# Side-chain swaps in a minibinder against a Flavobacteriaceae YCII-related domain-containing protein

Target sequence, possibly one domain of the protein: MRKLILLLLFPFLISAQDNAENKSQFVALYTVGNLWDKDKEPQNQPYFKEHSAFLSKLRKEETITLGARFSDTGMIVLKATDLQSAKALLHQDVAIQNGLFTVEVHPFLPFYRGCLE

Starting binder, 65 residues: SPLSPEEQVEVLKREDPILYNGVLAYARRTGSAEEAVRYFFSEEELRRYPRQLQALIRRIREEMQ

The starting site centred on a helical stretch of the target bearing Q84, K87, A88, H91 and Q92. Against it lay I18, L19 and Y26 of binder helix 2, Y39 and F40 of helix 3, and the loop residue F41. Binder A25 and R29 reached target Q97 and I96, while binder Q8, L12 and Y49 met the target's hydrophobic N-terminal segment.

All structures and effects were computational predictions, and none was measured in a laboratory. Each candidate was made from the incumbent, the best design up to that point, and compared with it.

## The rim of the interface

The first candidate carried Q8->F in helix 1, where the glutamine had rested against target F10. The swap was expected to reduce affinity and was dropped. F8 found no lasting partner and the binder shifted its pose, suggesting that a nearby hydrophobic segment was not enough to seat a new ring.

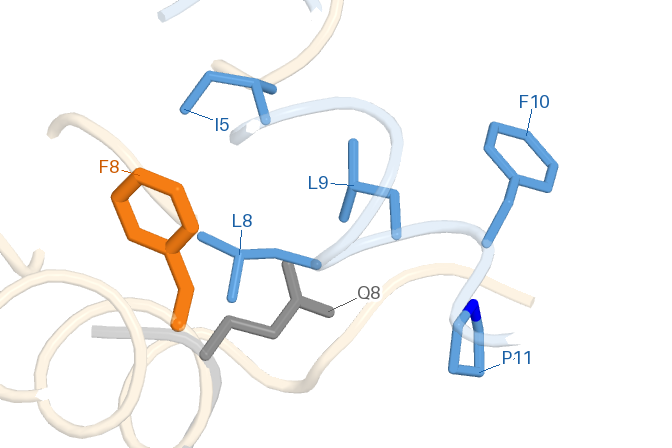
Q8->F is shown with the old side chain in gray, the new one in orange, and target I5, L8, L9, F10 and P11 in blue. The close-ups each come from a single predicted structure, whose polar contacts are dashed; the text counts only contacts that most of the models share.

F41->Y added a hydroxyl to the loop residue that lay against target Q84. This candidate was expected to enhance affinity and became the incumbent. Y41 only grazed Q84, so the contacts did not explain the gain. A more polar ring may have suited a partly exposed position.

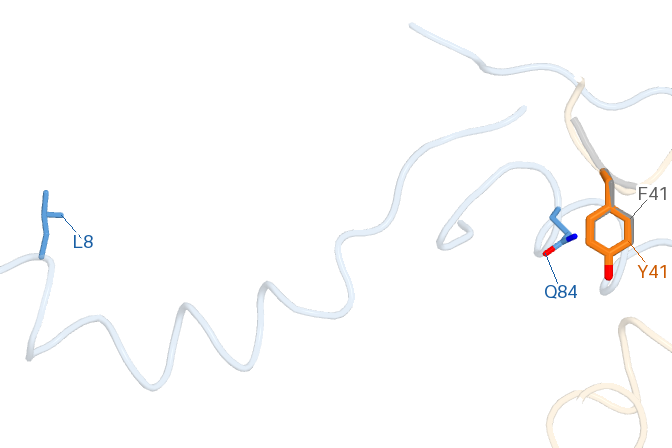
F41->Y is shown beside target L8 and Q84.

Y41->T then exchanged that ring, with its light touch on target Q84, for a small β-branched side chain. A large reduction in affinity was expected, and Y41 stayed. The binder could no longer be placed with confidence, perhaps because the ring had supported the loop following helix 3.

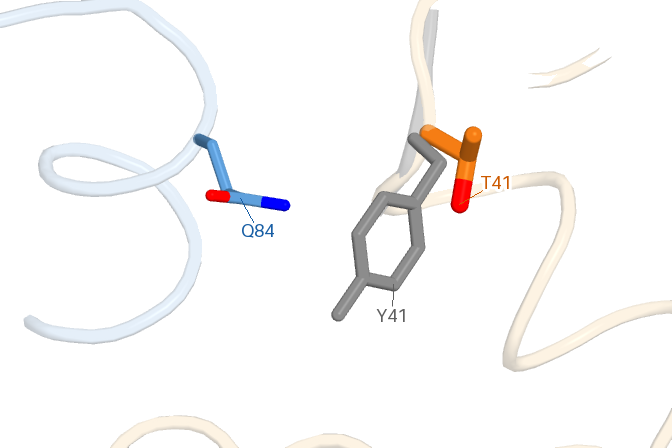
Y41->T is shown near target Q84, with the candidate laid onto the earlier design's pose.

In helix 2, R29->Y replaced an arginine that hydrogen-bonded to the backbone of target I96. The swap was expected to enhance affinity and was carried forward with Y41. Y29 lay against target N98 and G99. Glycine leaves the backbone accessible to a flat ring, and this packing may have been worth more than the lost hydrogen bond.

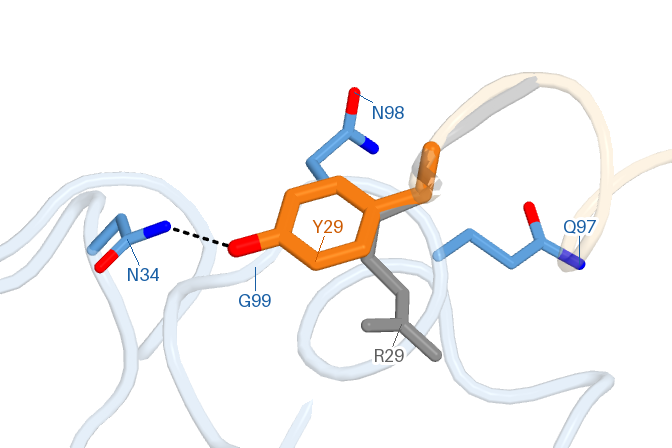
R29->Y is shown with target N34, Q97, N98 and G99, with the old binder laid onto the new pose.

## The face of helix 2

G22->N introduced a side chain where the binder had only brushed target H91. Affinity was expected to fall sharply, and the glycine was retained. No reliable binding pose emerged. The helices probably approached too closely here to admit a polar amide.

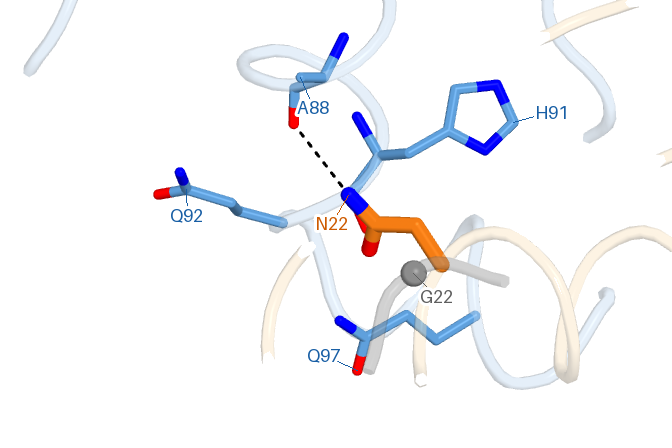
G22->N is shown with target A88, H91, Q92 and Q97.

I18->V trimmed one carbon from a side chain that touched target A88 and Q92. Expected affinity was essentially unchanged, so the incumbent kept I18. Valine preserved both contacts, implying that the extra carbon contributed little.

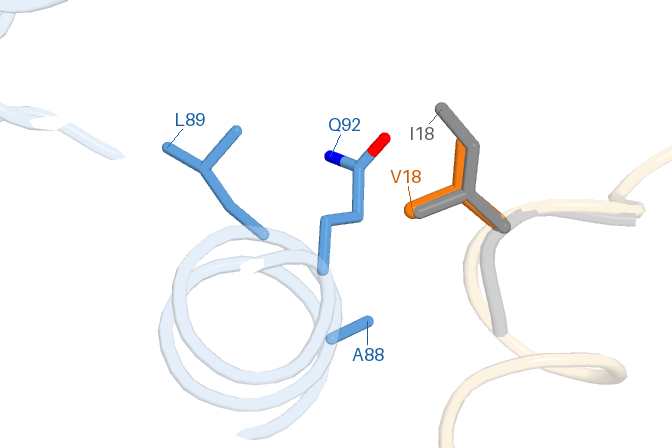
I18->V is shown against target A88, L89 and Q92.

I18->D put a carboxylate at the same contact with target A88 and Q92. It was expected to reduce affinity greatly and was rejected. D18 touched Q92 and formed a backbone hydrogen bond to it, but no longer reached A88. Binder F40 also lost target A88, and binder Y49 lost target F12. A charged group was probably a poor cover for the alanine's methyl group.

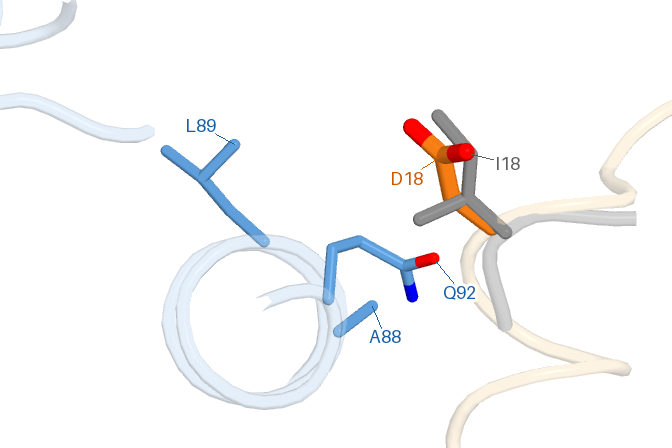
I18->D is shown beside target A88, L89 and Q92.

I18->P/L53->P placed prolines in helices 2 and 5, where I18 had met target A88 and Q92 and L53 had met target F12. The pair was expected to reduce affinity and was not kept. P18 retained only Q92, and P53 had no persistent contact. Binder Q8 and F40 also parted from target F10 and A88, respectively. Lost packing or helix distortion at either position could have been responsible.

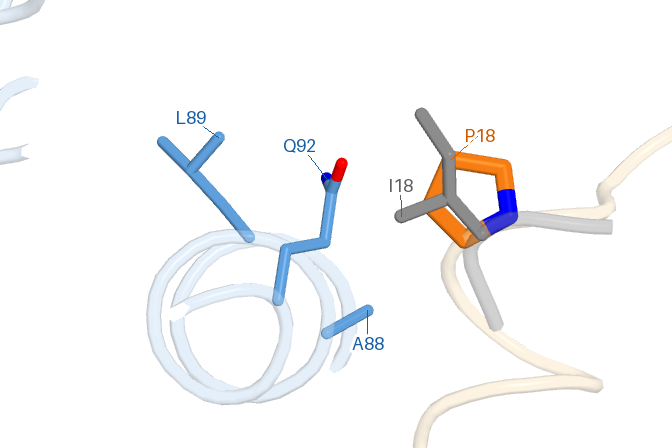
I18->P is shown with target A88, L89 and Q92.

## Helix 3 and its surroundings

Y41->L put an aliphatic side chain in the loop, where the incumbent's tyrosine skimmed target F12 and Q84. The expected loss of affinity was large, and the incumbent stood. The complex could not be modelled with confidence. Since threonine had fared similarly, while phenylalanine and tyrosine both supported a pose, the position appeared to need an aromatic ring more than hydrophobicity alone.

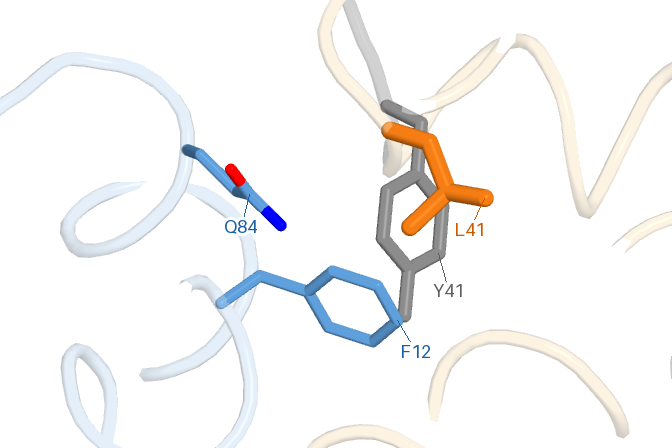
Y41->L is shown near target F12 and Q84.

L12->R/Y39->N altered helices 1 and 3. In the incumbent, L12 touched target L13, while Y39 lay against target K87 and H91, with a backbone hydrogen bond to the former and a further hydrogen bond to the latter. Together the swaps were expected to reduce affinity severely, and both were discarded. The pose became uncertain, possibly through the new charge beside a hydrophobic segment, the loss of the ring, or both.

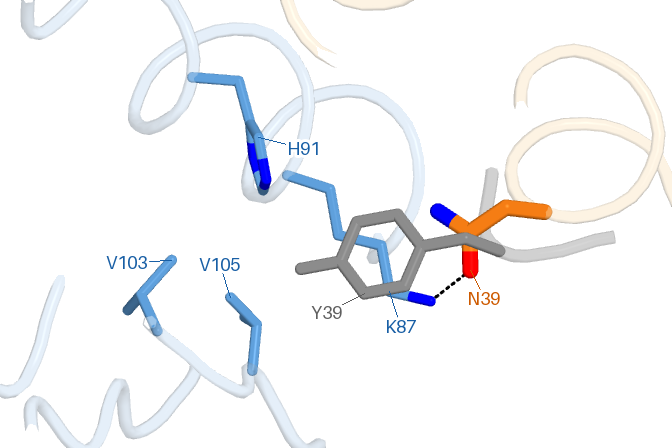
Y39->N is shown with target K87, H91, V103 and V105.

Y39->E changed only the tyrosine that engaged target K87 and H91. Much weaker binding was predicted, so Y39 remained. Although glutamate can pair with lysine, no dependable pose was found. It probably could not reproduce the tyrosine's combination of a broad packing surface and a hydrogen bond to H91.

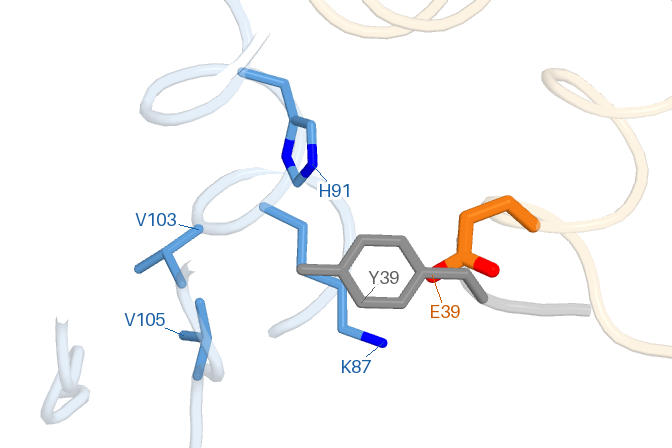
Y39->E is shown among target K87, H91, V103 and V105.

P17->W/F40->H combined swaps in helices 2 and 3. P17 had no stable target contact, whereas F40 covered target K87, A88 and H91 and made a backbone hydrogen bond to Q84. A steep drop in affinity was expected, and neither swap was adopted. The binder's placement was unresolved. A smaller, polar ring at the centre of the site was a plausible cause, but the tryptophan's effect could not be separated from it.

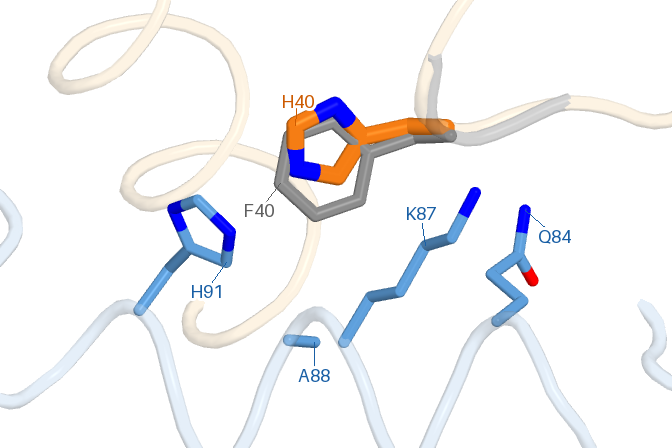
F40->H is shown with target Q84, K87, A88 and H91, with the candidate laid onto the earlier design's pose.

## Helices 2 and 3 along the target helix

I18->V/G22->A shortened the side chain on target A88 and Q92 and added a methyl group one turn away, where glycine grazed target H91. The combination was expected to enhance affinity, and both swaps entered the incumbent. V18 kept its two contacts and A22 settled against target A88, although binder F40 lost A88 and binder Q8 lost target F10. Because I18->V alone had been neutral, the gain probably came from alanine, perhaps helped by its smaller neighbour. Alanine favors helices and may have filled a gap too tight for asparagine.

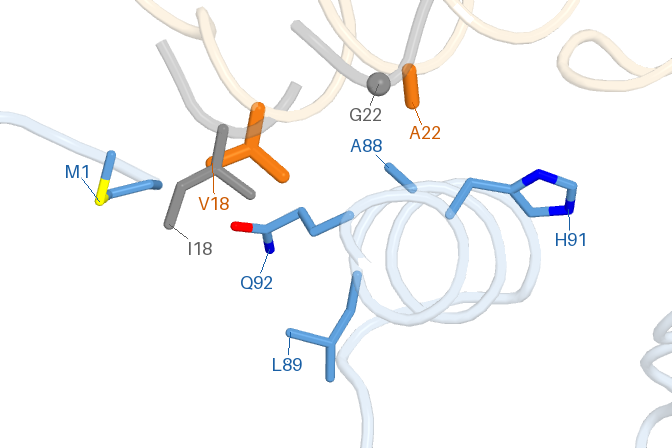
I18->V/G22->A is shown with target M1, A88, L89, H91 and Q92.

L19->I/F40->V introduced two β-branched residues. L19 had rested on target Q84 and A88, and F40 on target K87 and H91, with its backbone hydrogen bond to Q84. This candidate was expected to reduce affinity greatly and was set aside. It yielded no trustworthy pose. Either swap could have disturbed the central packing, and both brought in residues of lower helix propensity.

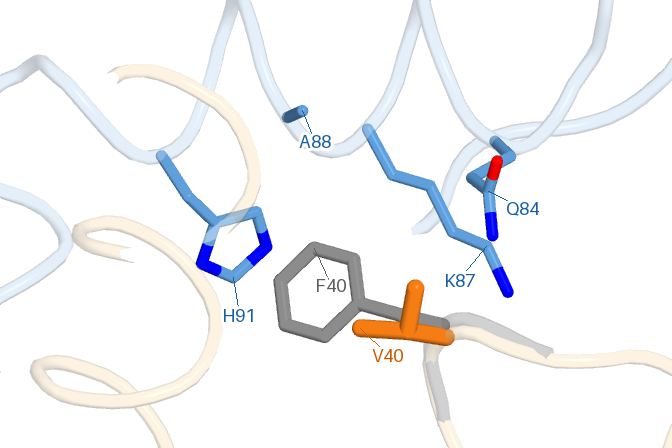
F40->V is shown with target Q84, K87, A88 and H91, with the candidate laid onto the earlier design's pose.

D16->T/A25->G changed a loop aspartate that had no regular target partner and a helix 2 alanine that touched target Q97. Lower affinity was expected, leaving the incumbent in place. Neither new residue held a target contact, though binder Q8 regained target F10. Glycine may have cost packing and helix stability, but losing the aspartate could also have unsettled the start of helix 2.

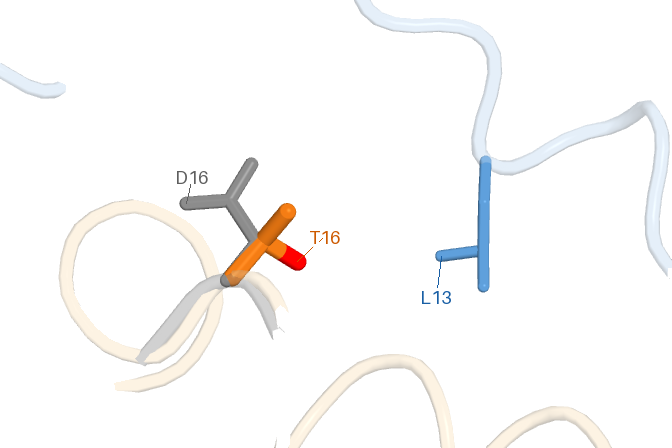
D16->T is shown near target L13, with the old binder laid onto the new pose.

F40->Y added a hydroxyl to the residue that lay on target K87 and H91 and made a backbone hydrogen bond to Q84. The swap was expected to reduce affinity sharply, and F40 was kept. No convincing pose remained. Unlike position 41, this more central position may have offered neither room nor a partner for a hydroxyl.

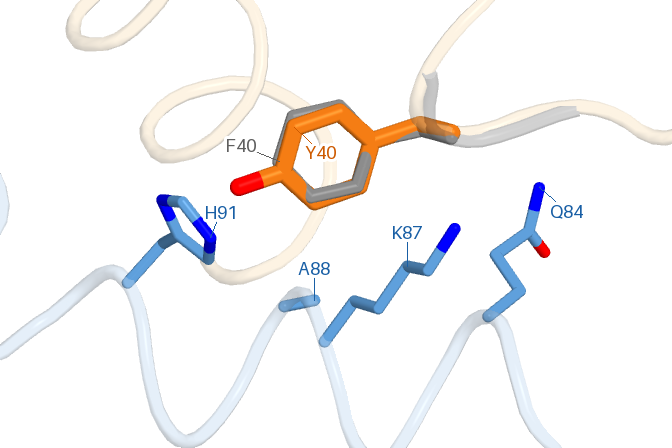
F40->Y is shown with target Q84, K87, A88 and H91, with the candidate laid onto the earlier design's pose.

## The whole interface

The best design overall carried I18->V/G22->A/R29->Y/F41->Y. Together these swaps were expected to enhance affinity greatly over the start, and the interface was predicted with confidence.

Final binder sequence: SPLSPEEQVEVLKREDPVLYNAVLAYARYTGSAEEAVRYFYSEEELRRYPRQLQALIRRIREEMQ

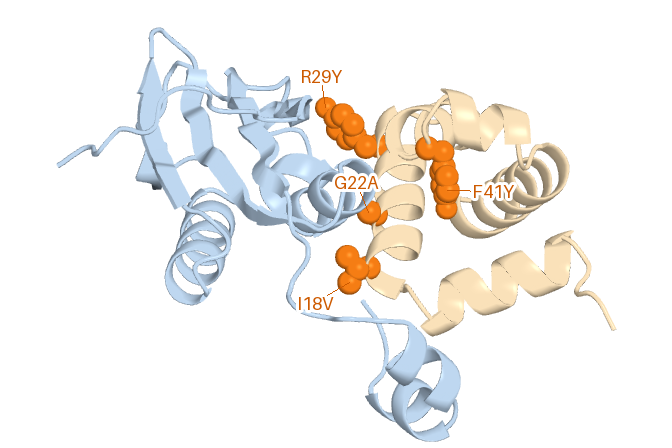
The final complex is shown with the target in pale blue, the binder in pale orange, and side chains that differ from the start as orange spheres.

The predictions favored a binder that covered the target surface from Q84 to G99 with two helices. Aromatic residues carried the centre: binder Y39 packed and hydrogen-bonded at target K87 and H91, F40 shared those partners, and Y26 also met H91. Around target A88, the favored binder residues were nonpolar, with valine or isoleucine at 18, the original leucine at 19 and alanine at 22. At the rim, binder A25 met target Q97, and tyrosine was preferred both at 29, against target N98 and G99, and in the loop at 41. Contacts with the target's N-terminal segment varied among designs, and only binder E15 on target L6 featured in the final interface.

The predictions disfavored phenylalanine at binder position 8, acidic residues at 18 and 39, asparagine at 22, tyrosine at 40, and threonine or leucine at 41. Prolines at 18 and 53, glycine at 25, and histidine or valine at 40 also appeared in poorer candidates, but only within double swaps, so their individual costs remained uncertain.